Researcher: A loop phenylalanine stands out in the largely helical site on this target, a holin from Bacillota. These are the starting sequences.

Target: MDFLQFFGYIRQFNADVAIIGAAVWGINLLLRKTLLKNLKKSKLATFLPFLLGALLYTAYAAAVSGPAGMDWNSALSAGITCGSLATVIQVVYEQFTTGDESVGMRAACIKALLADYGEISDETAVELEQAVTEENSDRALELLKEIAGEMMAGTLYSLLCRTLNSLSN

Minibinder: SEEEKEEEDKAEAMAAFFTLLLQQFGPDDPRVIKLLALFAFAAAKNKDNPSYREAFKKVLKFYLKRKSQ

Predicted structure:
């Protein structure tokens, strides 16, 4: 399952932050299904991951180092980072559960990646996508030189290849 | 609306996390590349939401500046 692949990805960060961030995400998901269904929408639901992150990470740090031995400012900061990670996990979960990537979606990603260099036509984006997929570097670089110039074409080609391969795998 | 603010908060959190990873691991780290790709994918899926588009543009510009150094 694609979600297990994502968990392998987050394990590559700080293990404490990754594990606690995933726990925050799971707790928040459960609360949204049960307790928060009975409550009106509020700003509490938006800030809940950050509150849970702060609570769980400071409890973890106190358990490991003792309350007197821990840096409370660092623990609270790491807890907020856990809340941010839980939010990232939710965004990624939504992308994986909403369907498969299509050729049109890959072209849309290319337009997003090149947006600073101007509005890229759908036709050009599809042609770039095909050139990247076929590993036709000569054609891809030709198009990228027209869009962004010779200085950036190589960097952008490498970027497109790496990002699209990360999504397509 | 509440929905738009929630999406703005998500986009900002993702951008902040990306910036942290980029500063810590550099532009060639596969974890940084994977997150950039996921952010691009999210921006493409939410093309009608300016919060994702603007957040992604800032992040990509910062990434490319670091990559060129």

Modeller: That is the target's Phe13, met by the binder's Phe17, Leu21, Phe25 and Arg31. All structures and outcomes here are computed predictions, not assay measurements.

Researcher: The first trial changes the binder's Lys5 to Met, Asp9 to Gln and Ala37 to Phe. Is it predicted weaker or stronger?

Modeller: Weaker, with no reliable pose. Lys5 has no steady partner, but Asp9 rests on the target's Thr46, and Ala37, in the second helix, on its Thr163 and Leu167. A ring may not fit there.

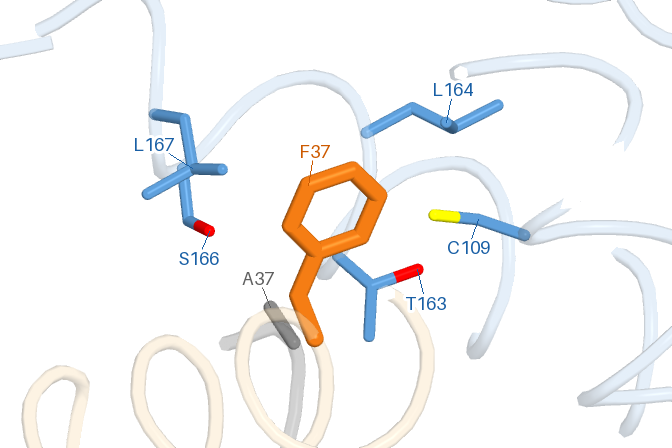
Ala37 to Phe near target Thr163 and Leu167, with the old side chain gray, the new orange and the target blue. Dashes in these pictures mark polar contacts in a single prediction; the discussion ignores those that don't recur across predictions.

Researcher: Is Ala37 to Phe with Leu38 to Tyr a stronger predicted binder than the starting design?

Modeller: No, far weaker, and its placement is uncertain. Leu38 lies against the target's Phe6 and Val92, so adjacent rings could crowd this hydrophobic face.

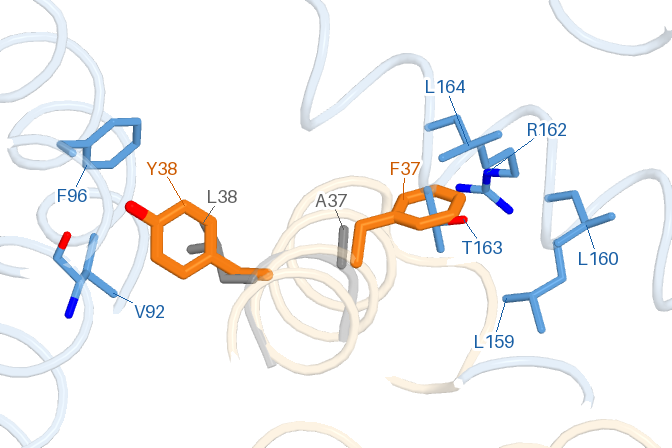
Leu38 to Tyr and Ala37 to Phe, overlaid on the earlier pose near target Val92, Phe96 and Thr163.

Researcher: Do Lys10 to Tyr and Tyr63 to Leu give better predicted affinity?

Modeller: No, much poorer, without a dependable pose. Tyrosine cannot keep Lys10's salt bridge to target Glu94, and leucine may not match Tyr63's packing on target Leu159. Either could matter.

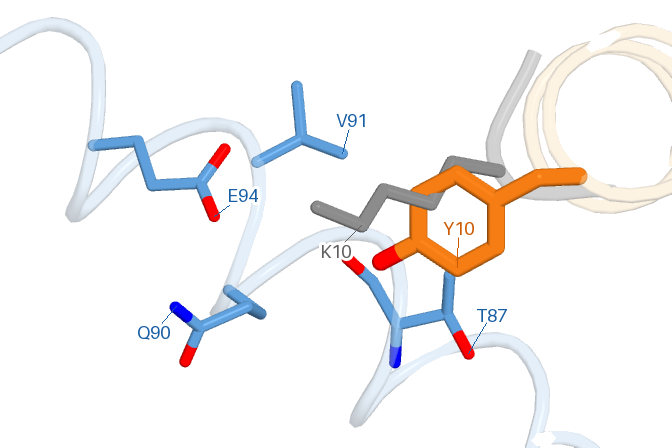
Lys10 to Tyr, overlaid on the earlier pose near target Thr87 and Glu94.

Researcher: Is predicted binding impaired by Leu20 to Arg and Lys61 to Arg?

Modeller: Not at all; it's enhanced, and both are kept. The old side chains only graze the target. Arg20, in the first helix, hydrogen-bonds to its Ser77 and Thr81, while Arg61, in the third, forms a salt bridge with its Asp116. Arginine's reach plausibly helps at both.

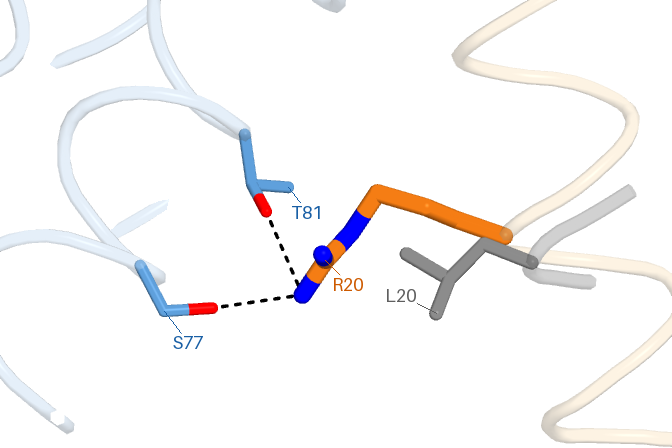
Leu20 to Arg beside target Ser77 and Thr81.

Researcher: Weaker or stronger in the prediction: Phe17 to Ile with Ala40 to Gln?

Modeller: Far weaker, with no trustworthy pose. Phe17 spans the target's Phe13, Ser84, Leu85 and Val88, and Ala40 sits against its Leu113. Isoleucine may underfill the first spot, or polar glutamine crowd the second.

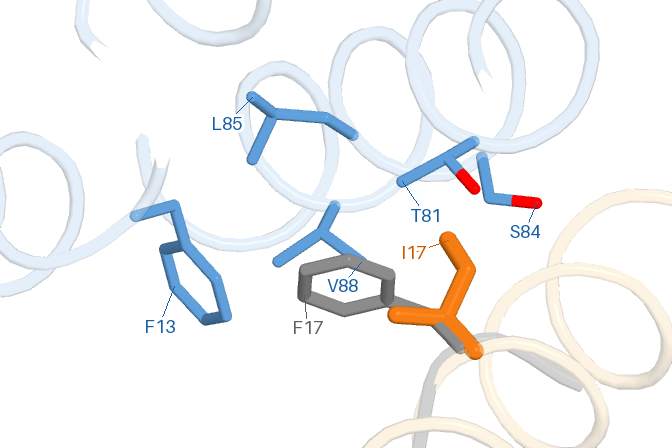
Phe17 to Ile, overlaid on the earlier pose among target Phe13, Leu85 and Val88.

Researcher: Is the Lys57 to Arg variant predicted to be stronger than the best design so far?

Modeller: Yes, stronger, and it carries forward. Lysine packs on target Ala115; arginine keeps that contact and adds a salt bridge to target Asp116. The substitution comes alone and preserves charge, so the guanidinium group's reach and shape probably explain the gain.

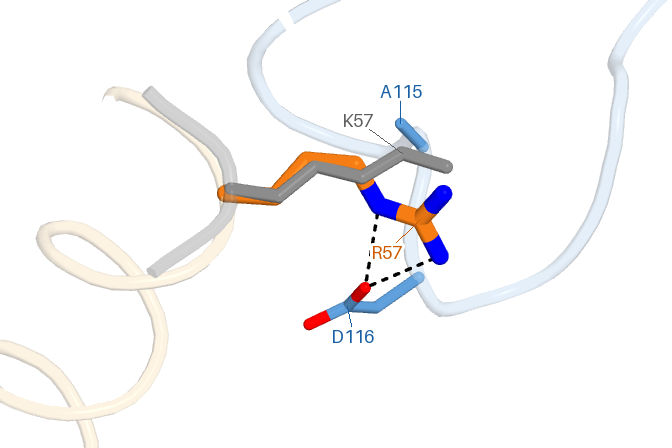
Lys57 to Arg beside target Ala115 and Asp116.

Researcher: Does Glu2 to Tyr give better predicted affinity?

Modeller: No, about equal, so Glu2 stays. It brushes the target's Lys40 and Lys41, whereas tyrosine packs on Lys41. Extra contact at this helix tip apparently adds little.

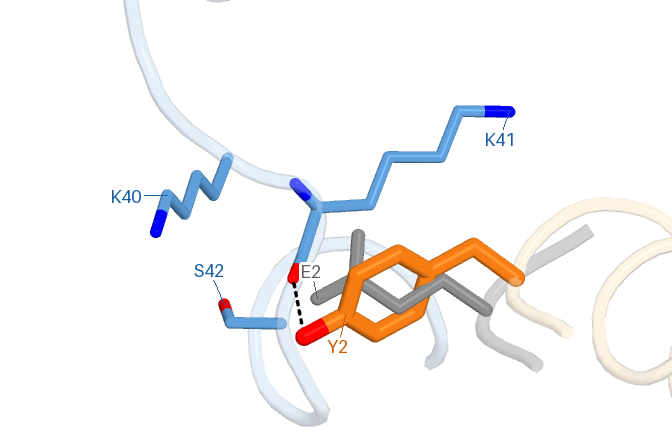
Glu2 to Tyr near target Lys40 and Lys41.

Researcher: Is modelled binding impaired by Asp28 to Gly, Ala37 to Ser and Ala40 to Asp?

Modeller: Yes, severely, and no pose is convincing. Glycine removes the salt bridge from the binder's loop to target Arg162. The other substitutions put polar groups where alanines meet target Leu167 and Leu113, probably a costly burial.

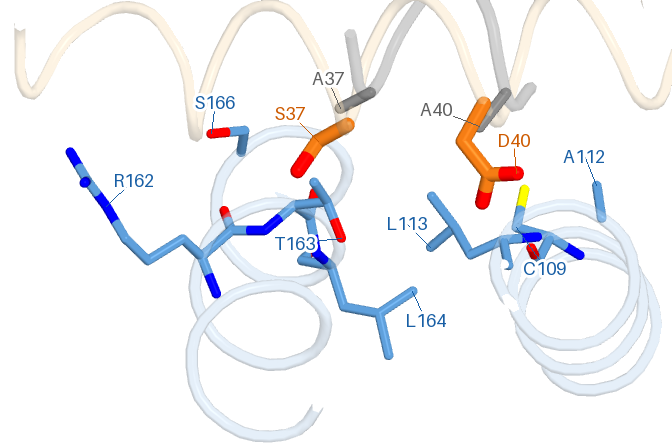
Ala37 to Ser and Ala40 to Asp, overlaid on the earlier pose near target Leu113 and Thr163.

Researcher: Predicted weaker or stronger: Lys5 to Glu, Leu35 to Met and Ala42 to Val?

Modeller: Stronger, and all are retained. Glu5 turns a like-charge encounter with target Lys43 into a salt bridge. Met35 keeps leucine's contact with target Val88 and reaches Tyr9 too. Position 42 trades target Gln95 for the hydrophobic Val91 and Phe96. Each is plausible, but none is isolated.

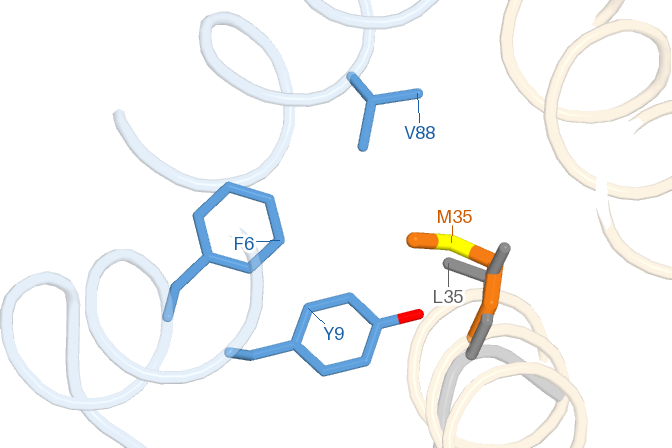
Leu35 to Met among target Phe6, Tyr9 and Val88.

Researcher: Is the variant with Phe41 to Tyr, Val42 to Tyr and Ala44 to Ile a stronger predicted binder?

Modeller: No, much weaker, with no reliable placement. Phe41 nestles among the target's Phe96, Met105 and Cys109, Val42 against its Val91 and Phe96, and Ala44 against its Ala108 and Cys109. Enlarging them together probably overfills this stretch.

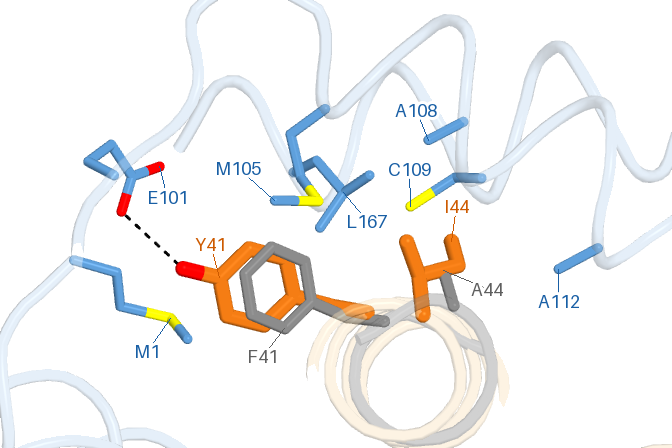
Phe41 to Tyr and Ala44 to Ile near target Met105, Ala108 and Cys109.

Researcher: Do Ala13 to Pro, Leu21 to Val and Arg57 to Ser give better predicted affinity?

Modeller: No, far poorer. Pro13 adds target Phe50 to alanine's contact with Thr87, but proline tends to distort helices. Val21 still meets target Phe13. Ser57 has a hydrogen bond to target Asp116 in place of the salt bridge, and loses the packing on Ala115.

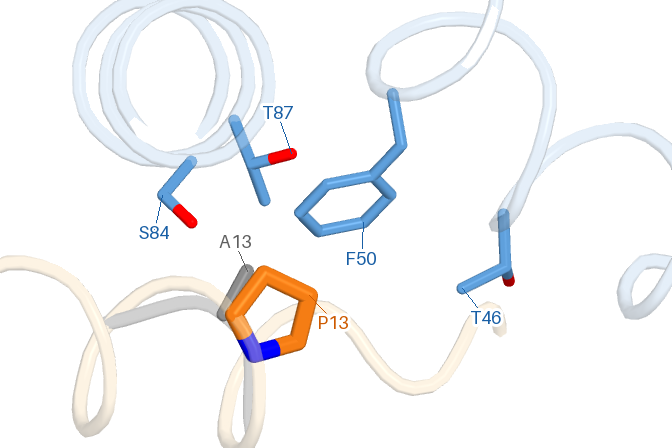
Ala13 to Pro near target Phe50 and Thr87.

Researcher: Is predicted binding impaired by Ala13 to Val, Gln24 to Leu and Lys45 to Glu?

Modeller: Yes, impaired. Val13 gains the target's Phe50 and Ser84, while Leu24 loses a faint touch on its Asn14. Glu45 gives up lysine's hydrogen bond to the backbone of target Gln95 and lies against Asp100, where repulsion seems likely.

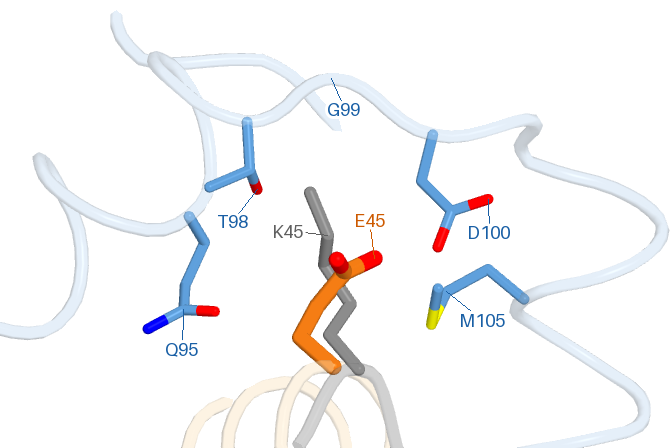
Lys45 to Glu near target Gln95, Asp100 and Met105.

Researcher: Weaker or stronger, as modelled: Phe17 to Tyr, Leu38 to Phe and Arg57 to His?

Modeller: Far weaker. Tyr17 loses target Ser84 and brings a hydroxyl into mostly nonpolar surroundings. Phe38 exchanges target Phe96 for Val92. His57 keeps target Ala115 but not the salt bridge to Asp116. Their shares cannot be separated.

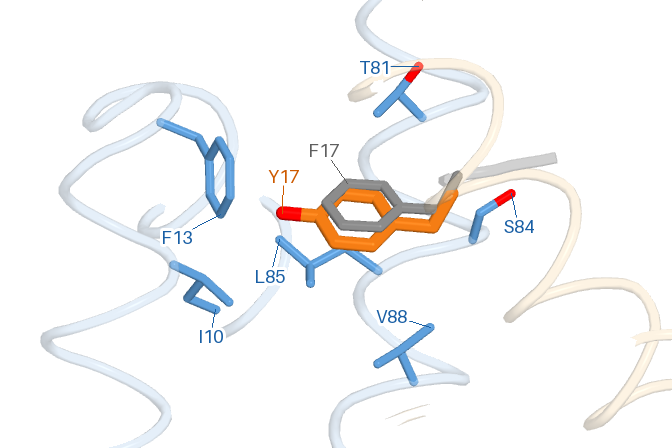
Phe17 to Tyr among target Phe13, Thr81, Leu85 and Val88.

Researcher: Is the Phe41 to Met variant predicted to be stronger than the best design so far?

Modeller: No, equivalent, so Phe41 remains. Methionine keeps the target's Phe96, Met105 and Cys109 and adds its Leu167. This spot seems to accept a flexible hydrophobic chain as readily as a ring.

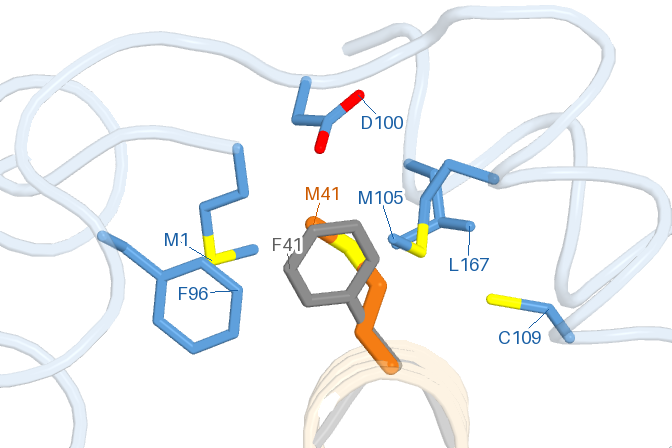
Phe41 to Met among target Phe96, Met105, Cys109 and Leu167.

Researcher: Do Glu6 to Lys, Leu21 to Ile and Arg57 to Asn give better predicted affinity?

Modeller: No, much poorer. Ile21 still packs on target Phe13, but Lys6 loses the salt bridge to target Arg32, and Asn57 only skims target Asp116. Those lost charge pairs are the likeliest cause.

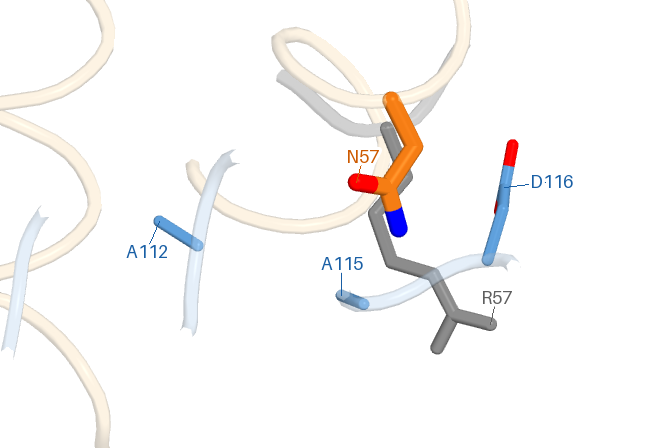
Arg57 to Asn near target Ala112, Ala115 and Asp116.

Researcher: Is predicted binding impaired by Glu3 to Gln, Leu38 to Ile and Lys67 to Leu?

Modeller: Not at all; it's enhanced, and all are kept. Ile38 retains the target's Met1, Phe6 and Phe96 and adds its Tyr9. Leu67 hardly touches the target, but removes a positive charge near its Arg162. Either might help; position 3 makes no steady contact before or after.

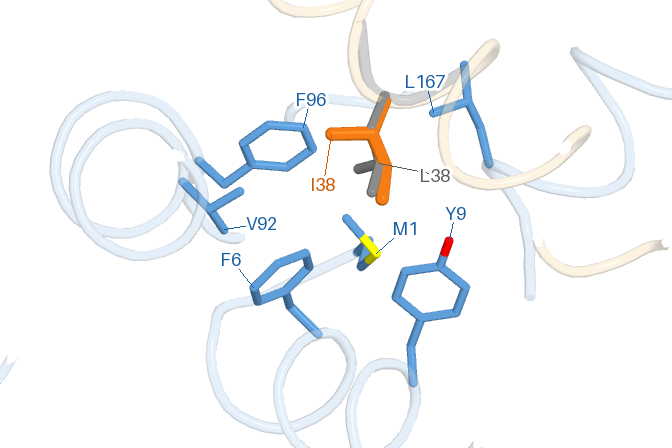
Leu38 to Ile among target Met1, Phe6, Tyr9 and Phe96.

Researcher: Which design is best overall?

Modeller: That last one, with a confidently modelled interface and far stronger predicted binding than the start.

Final design: SEQEEEEEDKAEAMAAFFTRLLQQFGPDDPRVIKMLAIFAFVAAKNKDNPSYREAFRKVLRFYLKRLSQ

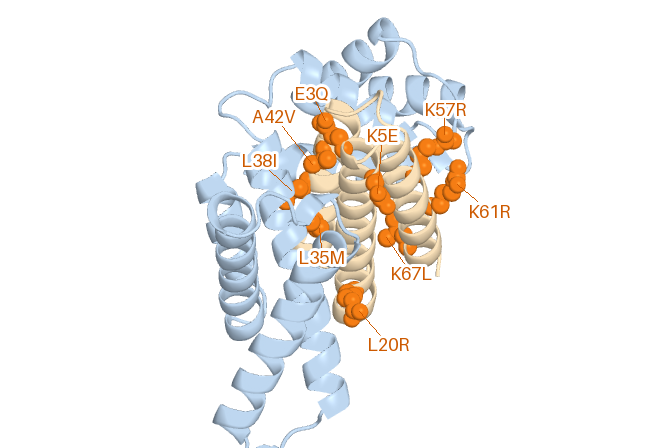
The final complex, with the target pale blue, the binder pale orange and side chains that differ from the start as orange spheres.

Researcher: What does this target want from a binder?

Modeller: The predictions favor a closely fitted hydrophobic center. Binder Phe17 and Leu21 meet target Phe13, while Met35, Ile38 and Val42 cover the patch around target Tyr9, Val88, Val91 and Phe96. Position 41 takes phenylalanine or methionine, and small alanines appear suited to 13, 37, 40 and 44.

Around that center, they favor complementary polar groups. The clearest case is binder Arg57 facing target Asp116, alongside Arg61. Binder Glu5, Glu6 and Asp28 pair with target Lys43, Arg32 and Arg162; binder Lys10 and Lys45 with target Glu94 and Asp100; and binder Arg20 with target Ser77.

Mostly on the evidence of combined substitutions, the predictions disfavor bulky or polar replacements for those alanines, rings at 38 and 42, shorter side chains at 57, and like charges facing each other across the interface.